The target, a DUF4307 domain-containing protein from Arthrobacter, poses a problem of mixed chemistry. Its site is built largely from beta strands, where aromatic and aliphatic side chains lie among polar groups, charges and exposed backbone. A helical binder has to cover that surface while compensating for any polar group it takes out of water. The starting binder is a 64-residue miniprotein with four helices.

Target sequence: MVATGVFSIFAGTPEVSSKDVGFSIDGPAVARVDYEVTKDPGATAQCAVQVLNQSYAIVGWTVVTIPPTNSQSVDGGTSSHSTTVRTESQGVSGGINACWILEES

Starting binder: PSPEEFMRKYAPYLRELKEAHRNGREAMREFLRRYGPEKAVQEMFREMQENNYMYYVFYYLFHN

Every structure here, and every gain, loss or lack of change, is computed rather than measured.

## Design 1: L17R

L17R replaces a leucine in the binder's first helix that rests against target W61. The edit is predicted to be severely damaging. The variant cannot be placed on the target with confidence, so its new contacts are unknown. A likely cause is that a long, charged side chain fits poorly where a compact hydrocarbon covered the tryptophan. The starting binder remains the best design so far.

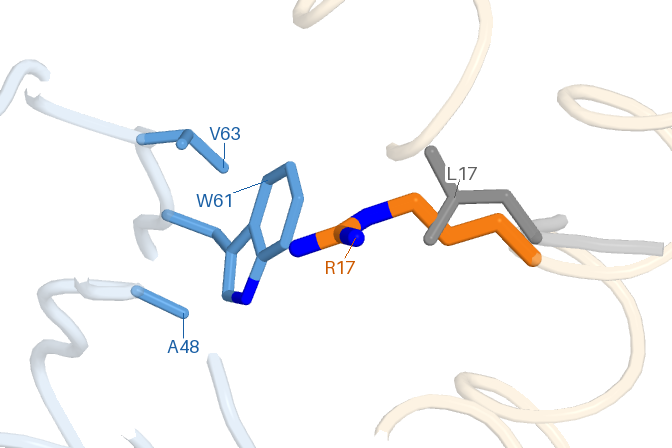
L17R, overlaid on the earlier design's pose, with the old side chain in gray, the new one in orange and target A48, W61 and V63 in blue. The close-ups each come from a single predicted structure, whose polar contacts are dashed; the text follows the consensus of the predictions, so the two can differ.

## Design 2: R29V

Binder R29, in helix 2, is hydrogen-bonded to target N97 in a pairing that involves the backbone of each. With R29V, predicted affinity is lower, and arginine stays. No reliable bound structure emerges. Valine has no side-chain donor and is less comfortable in a helix than arginine, and either property could weaken the attachment to N97.

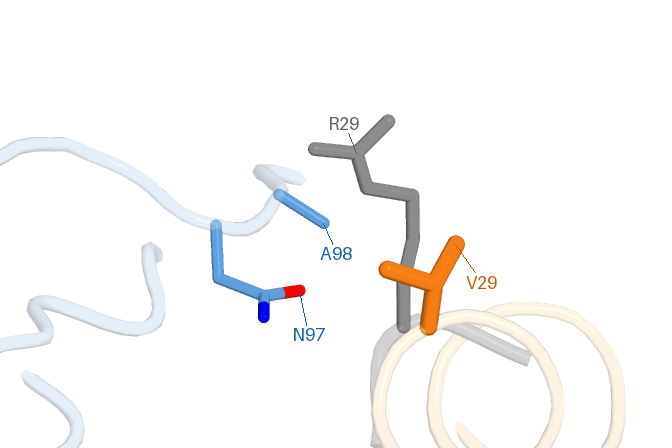
R29V beside target N97 and A98.

## Design 3: R46P

R46P alters a helix 3 arginine that only grazes target Q46 and T65. It is predicted to be damaging and is dropped. The binding arrangement is too uncertain to interpret. Since the arginine makes so little contact, the cost probably comes from proline, which lacks a backbone NH and may distort the helix next to binder F45, a residue that lies against target Q46, W61, V63 and W100.

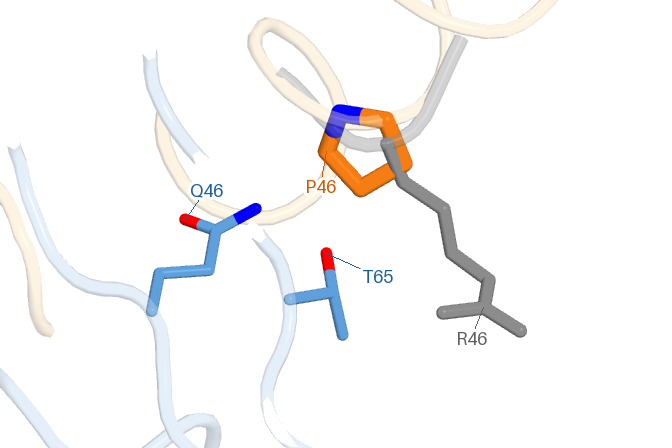
R46P with target Q46 and T65.

## Design 4: M54Q

In helix 4, binder M54 lies against target W61 and T62. M54Q is predicted to be advantageous. The glutamine only brushes T62, and binder H21 loses its hydrogen bond to the backbone of target I58, so the contacts do not explain the gain. One possibility is that this position is partly exposed to water and suits a polar amide. The M54Q variant becomes the best design so far.

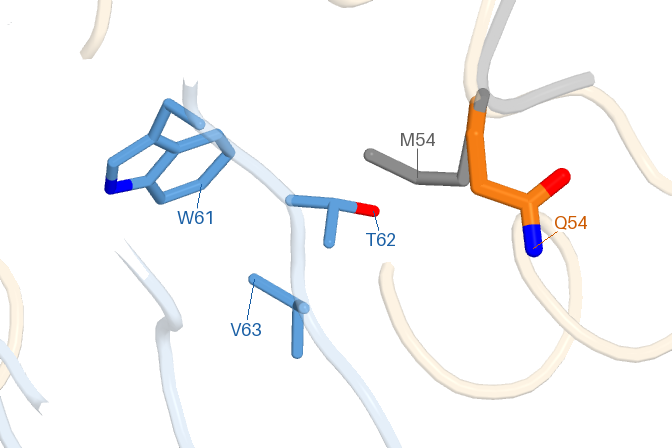
M54Q next to target W61, T62 and V63.

## Design 5: M28I

M28I changes a helix 2 methionine that spans target I58 and W61. Predicted affinity is much lower, so methionine is retained. The isoleucine makes only glancing contact with I58 and N97 and no longer reaches W61. Binder H21 also comes away from I58, although binder F58 gains contact with target G60. As both side chains are hydrophobic, shape is the likely issue: the shorter, beta-branched isoleucine seems unable to bridge the same gap.

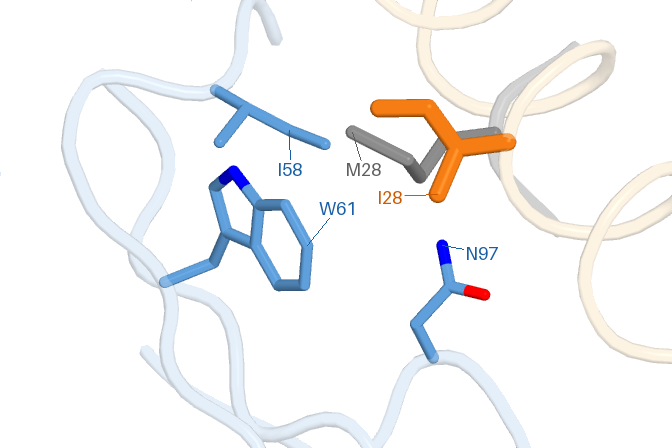
M28I among target I58, W61 and N97.

## Design 6: L32Y

Binder L32, also in helix 2, sits against target W61, A98 and W100. Predicted affinity is higher with L32Y. The tyrosine keeps A98 and W100, extends to A48 and N97, and forms a hydrogen bond with W61. Binder M48 and V57 now settle onto W61 as well, while H21 loses its contact with target I58 and binder G36 its backbone hydrogen bond to W100.

Tyrosine probably suits this mixed patch because its ring covers more surface while its hydroxyl provides a polar partner. The best design so far now carries L32Y/M54Q.

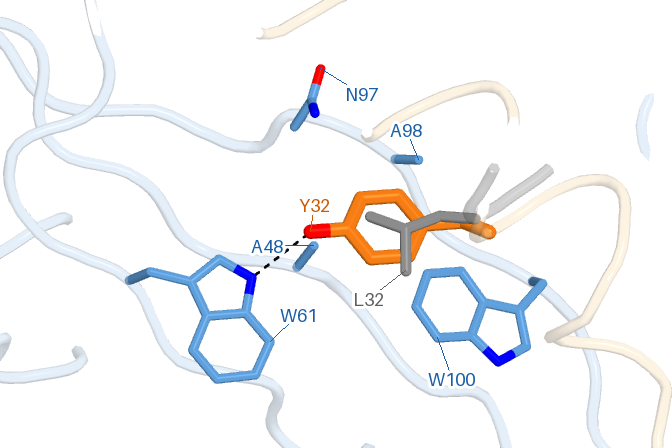
L32Y with target A48, W61, N97, A98 and W100.

## Design 7: Q42R

Q42R replaces a helix 3 glutamine that leans on target L102 and hydrogen-bonds through its own backbone to target Q46. The edit is predicted to be damaging and is not kept. Arginine still meets L102, but the bond to Q46 disappears. Helix 2 also loses the R25 backbone bond to target N97, the M28 contact with W61 and the Y32 contact with N97.

Helix 4 meanwhile gains contacts, with F58 reaching target I58, F62 reaching W61 and H63 bonding to E88. The pattern suggests that the binder shifts, trading its hold through helices 2 and 3 for less useful interactions.

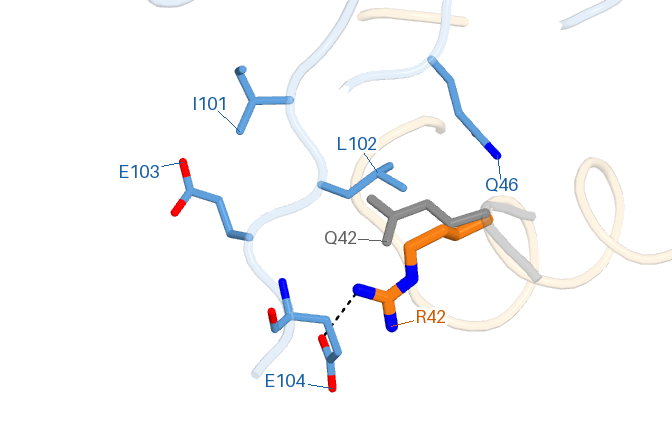
Q42R near target Q46, I101, L102, E103 and E104.

## Design 8: R46M

In the best design so far, binder R46 skims target Q46, T65 and L102. R46M is predicted to be tolerated, with no clear gain, and is not carried forward. The methionine rests on L102, apparently adding little. This supports the idea that the earlier penalty at this position comes from proline's effect on the backbone more than from the loss of arginine.

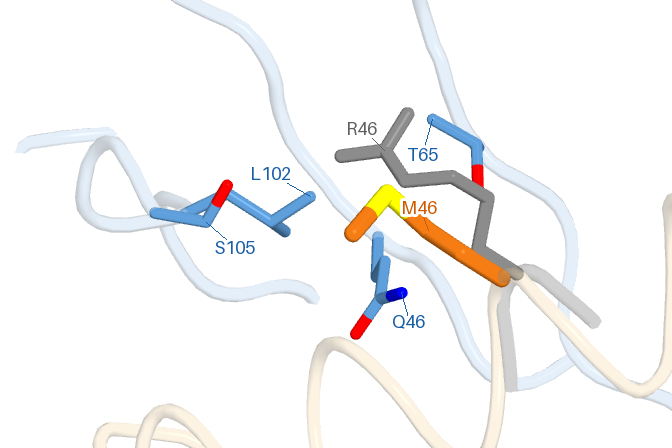
R46M with target Q46, T65, L102 and S105.

## Design 9: F58M

F58M exchanges a helix 4 phenylalanine that contacts target V59, G60 and E88. The edit is predicted to be advantageous. Methionine keeps G60, gives up V59 and E88, and reaches W61. A flexible chain may follow the shallow surface over the glycine and up to the tryptophan better than a rigid ring can. L32Y/M54Q/F58M becomes the best design so far.

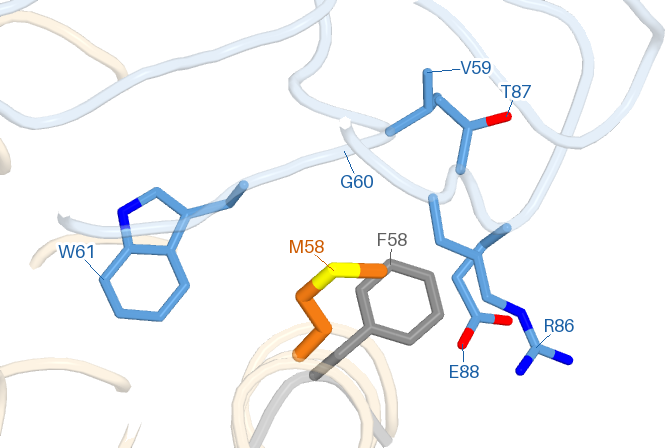
F58M alongside target V59, G60, W61, R86, T87 and E88.

## Design 10: K39R

Binder K39, in helix 3, is in marginal contact with E103, E104 and S105 at the end of the target chain. K39R leaves predicted affinity about the same, and lysine stays. The arginine forms a salt bridge with E103 and a hydrogen bond with S105. On a terminal segment that is probably wet and mobile, these interactions may barely repay the cost of displacing water and fixing the side chains.

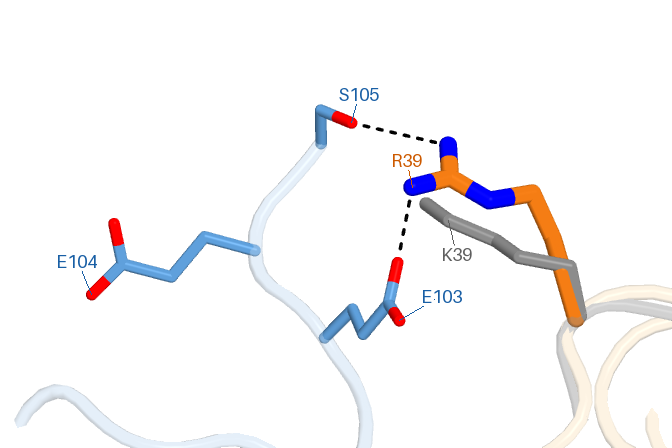
K39R beside target E103, E104 and S105.

## Design 11: M48I

M48I alters a helix 3 methionine that lies along target W61, T62 and V63. Predicted affinity is lower, and the edit is set aside. Isoleucine retains only a faint contact with W61. As at binder position 28, the likely explanation is that a short, branched side chain cannot match methionine's reach.

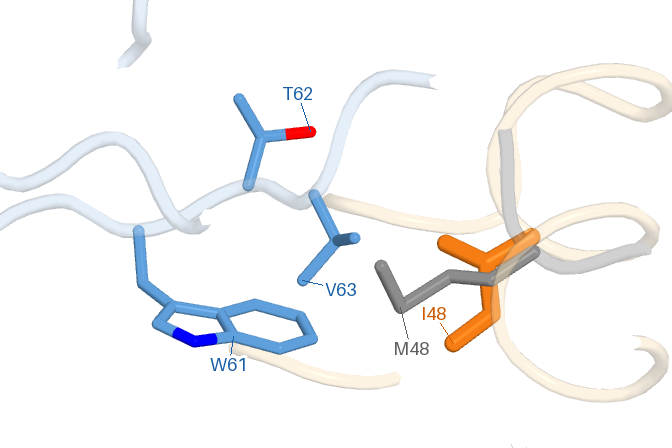
M48I with target W61, T62 and V63.

## Design 12: K18R

Binder K18, in helix 1, has no consistent contact with the target. K18R is predicted to be tolerated but offers no advantage, so it is not adopted. Arginine likewise finds no lasting partner, and binder M58 loses its contact with target G60 at no evident cost. The neutral result is consistent with exchanging one positive side chain for another away from the interface.

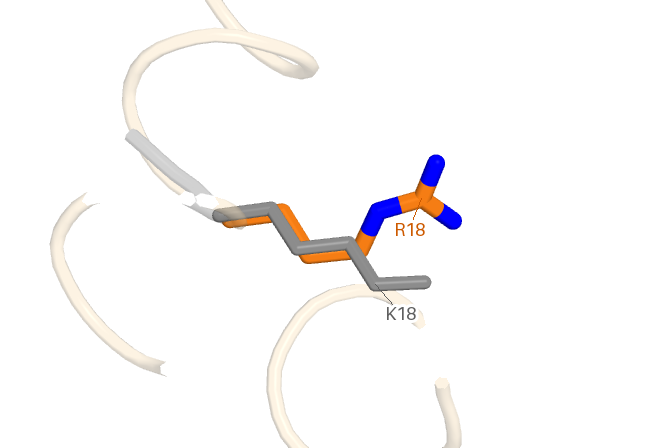
K18R, with no target residue near enough to be drawn.

## Design 13: Y55P

Y55P replaces a helix 4 tyrosine that lies against target R86. Predicted affinity is essentially unchanged, and tyrosine is retained. Proline makes no persistent target contact, while neighbouring Q54 gains a hydrogen bond to the backbone of target W61. That bond may offset the loss. Position 55 also comes early in its helix, where proline is generally easier to accommodate.

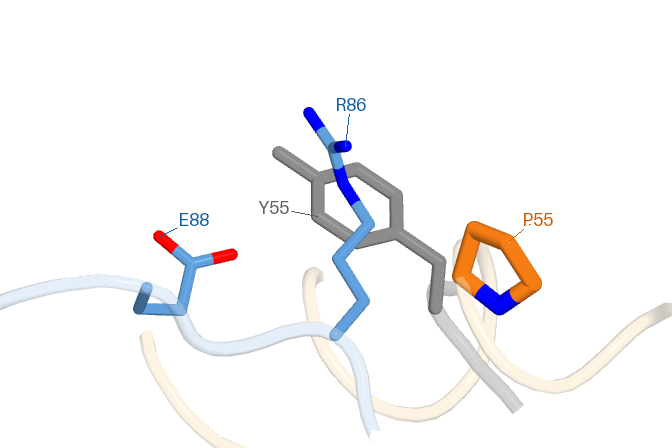
Y55P near target R86 and E88.

## Design 14: F62K

Near the end of helix 4, binder F62 covers target I58, V59 and E88. F62K is predicted to be tolerated, leaving the best design so far as it is. Lysine lies along E88 and forms a salt bridge with it, while binder M58 picks up contact with V59. The charge pair and this extra packing plausibly make up for the missing ring.

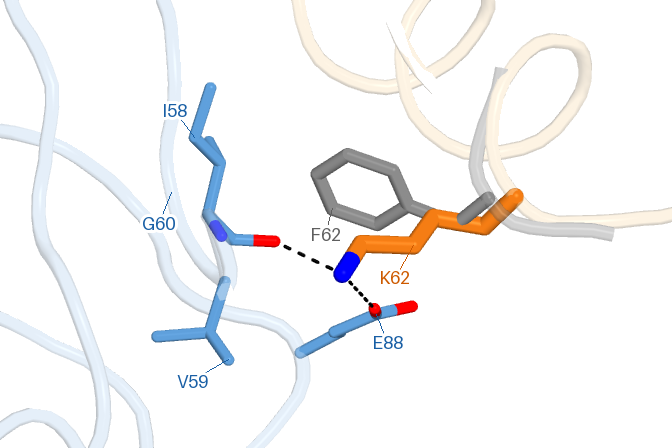
F62K with target I58, V59, G60 and E88.

## Design 15: K39E

K39E reverses the charge of the binder lysine that brushes target E103, E104 and S105. Predicted affinity holds about level, and the edit is not kept. Glutamate has no stable target contact. Binder M28 loses contact with target I58, and Y32 with target N97, without an apparent penalty. With lysine, arginine and glutamate faring alike, charge at this position seems to matter little despite the acidic residues nearby.

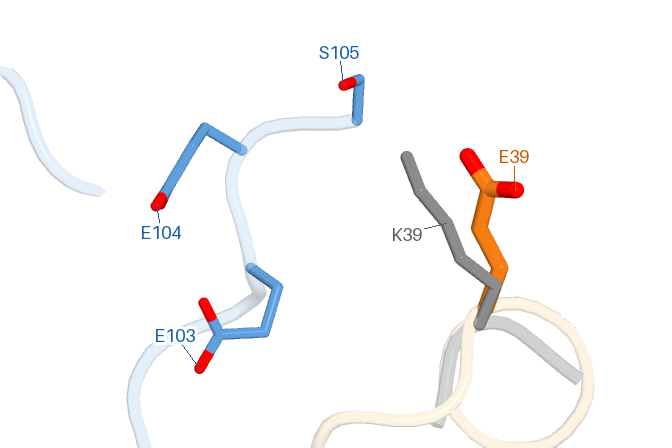
K39E beside target E103, E104 and S105.

## Design 16: M58K

Binder M58 rests on target G60 and W61. M58K is predicted to be damaging, so methionine stays. Lysine still touches W61 and adds a hydrogen bond to the backbone of target R86, but leaves G60. Losing G60 is unlikely to be the whole reason, since that also happens with K18R. More probably, the new bond does not repay the partial burial of a charge, a cost that neither methionine nor phenylalanine incurs.

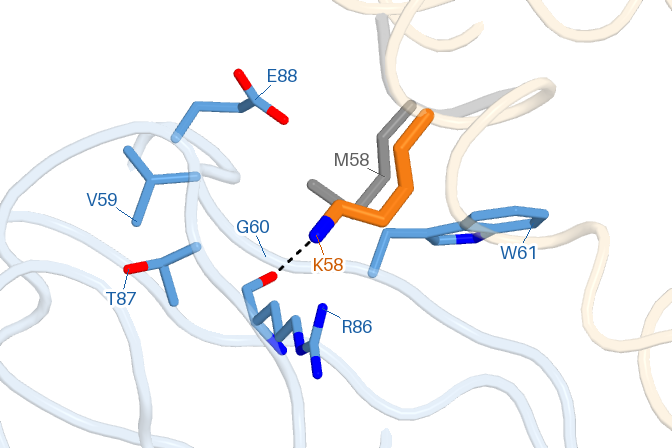
M58K among target V59, G60, W61, R86, T87 and E88.

## The final design

The best design overall carries L32Y/M54Q/F58M. Its predicted affinity is much higher than that of the starting binder, and its interface is modelled with confidence.

Final sequence: PSPEEFMRKYAPYLRELKEAHRNGREAMREFYRRYGPEKAVQEMFREMQENNYQYYVMYYLFHN

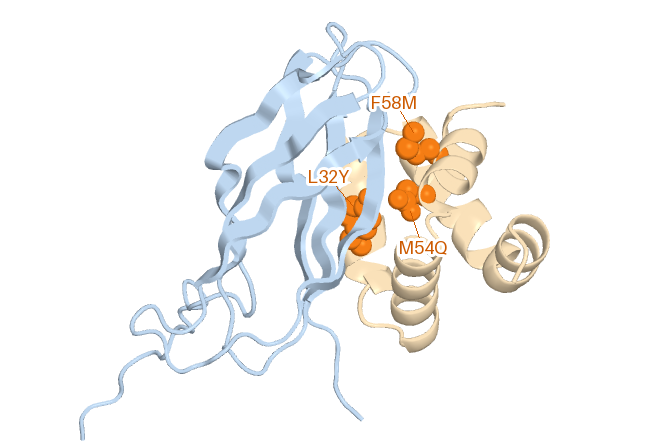
The whole final complex, with the target in pale blue, the binder in pale orange and the side chains that differ from the start as orange spheres.

## What this target wants

The predictions favor a binder that surrounds target W61 with uncharged side chains of the right reach. Binder L17, M28, Y32, F45, M48, V57, M58 and L61 all meet it, although F45, V57 and L61 are untested by edits. Among the residues compared, the preferred ones are leucine at 17 and long, flexible methionine at 28, 48 and 58. At 32 the preference is tyrosine, which both covers the patch around target A98 and W100 and hydrogen-bonds to W61.

Around this core, the predictions favor keeping the polar attachments of binder R25 and R29 to target N97 and of binder Q42 to target Q46, with only R29 and Q42 tested directly. Binder Q49, also untested, bonds to target T65. Glutamine is preferred to methionine at binder position 54, for reasons the contacts leave open. Positions 18, 39, 55 and 62 accept the substitutions tried, and new salt bridges to target E88 or E103 bring no net predicted gain.

The binder changes that the predictions disfavor are a positive charge at 17 or 58, isoleucine at 28 or 48, valine at 29, arginine at 42 and proline at 46. The heaviest predicted penalties come from arginine at 17 and isoleucine at 28, both of which replace side chains that rest on target W61.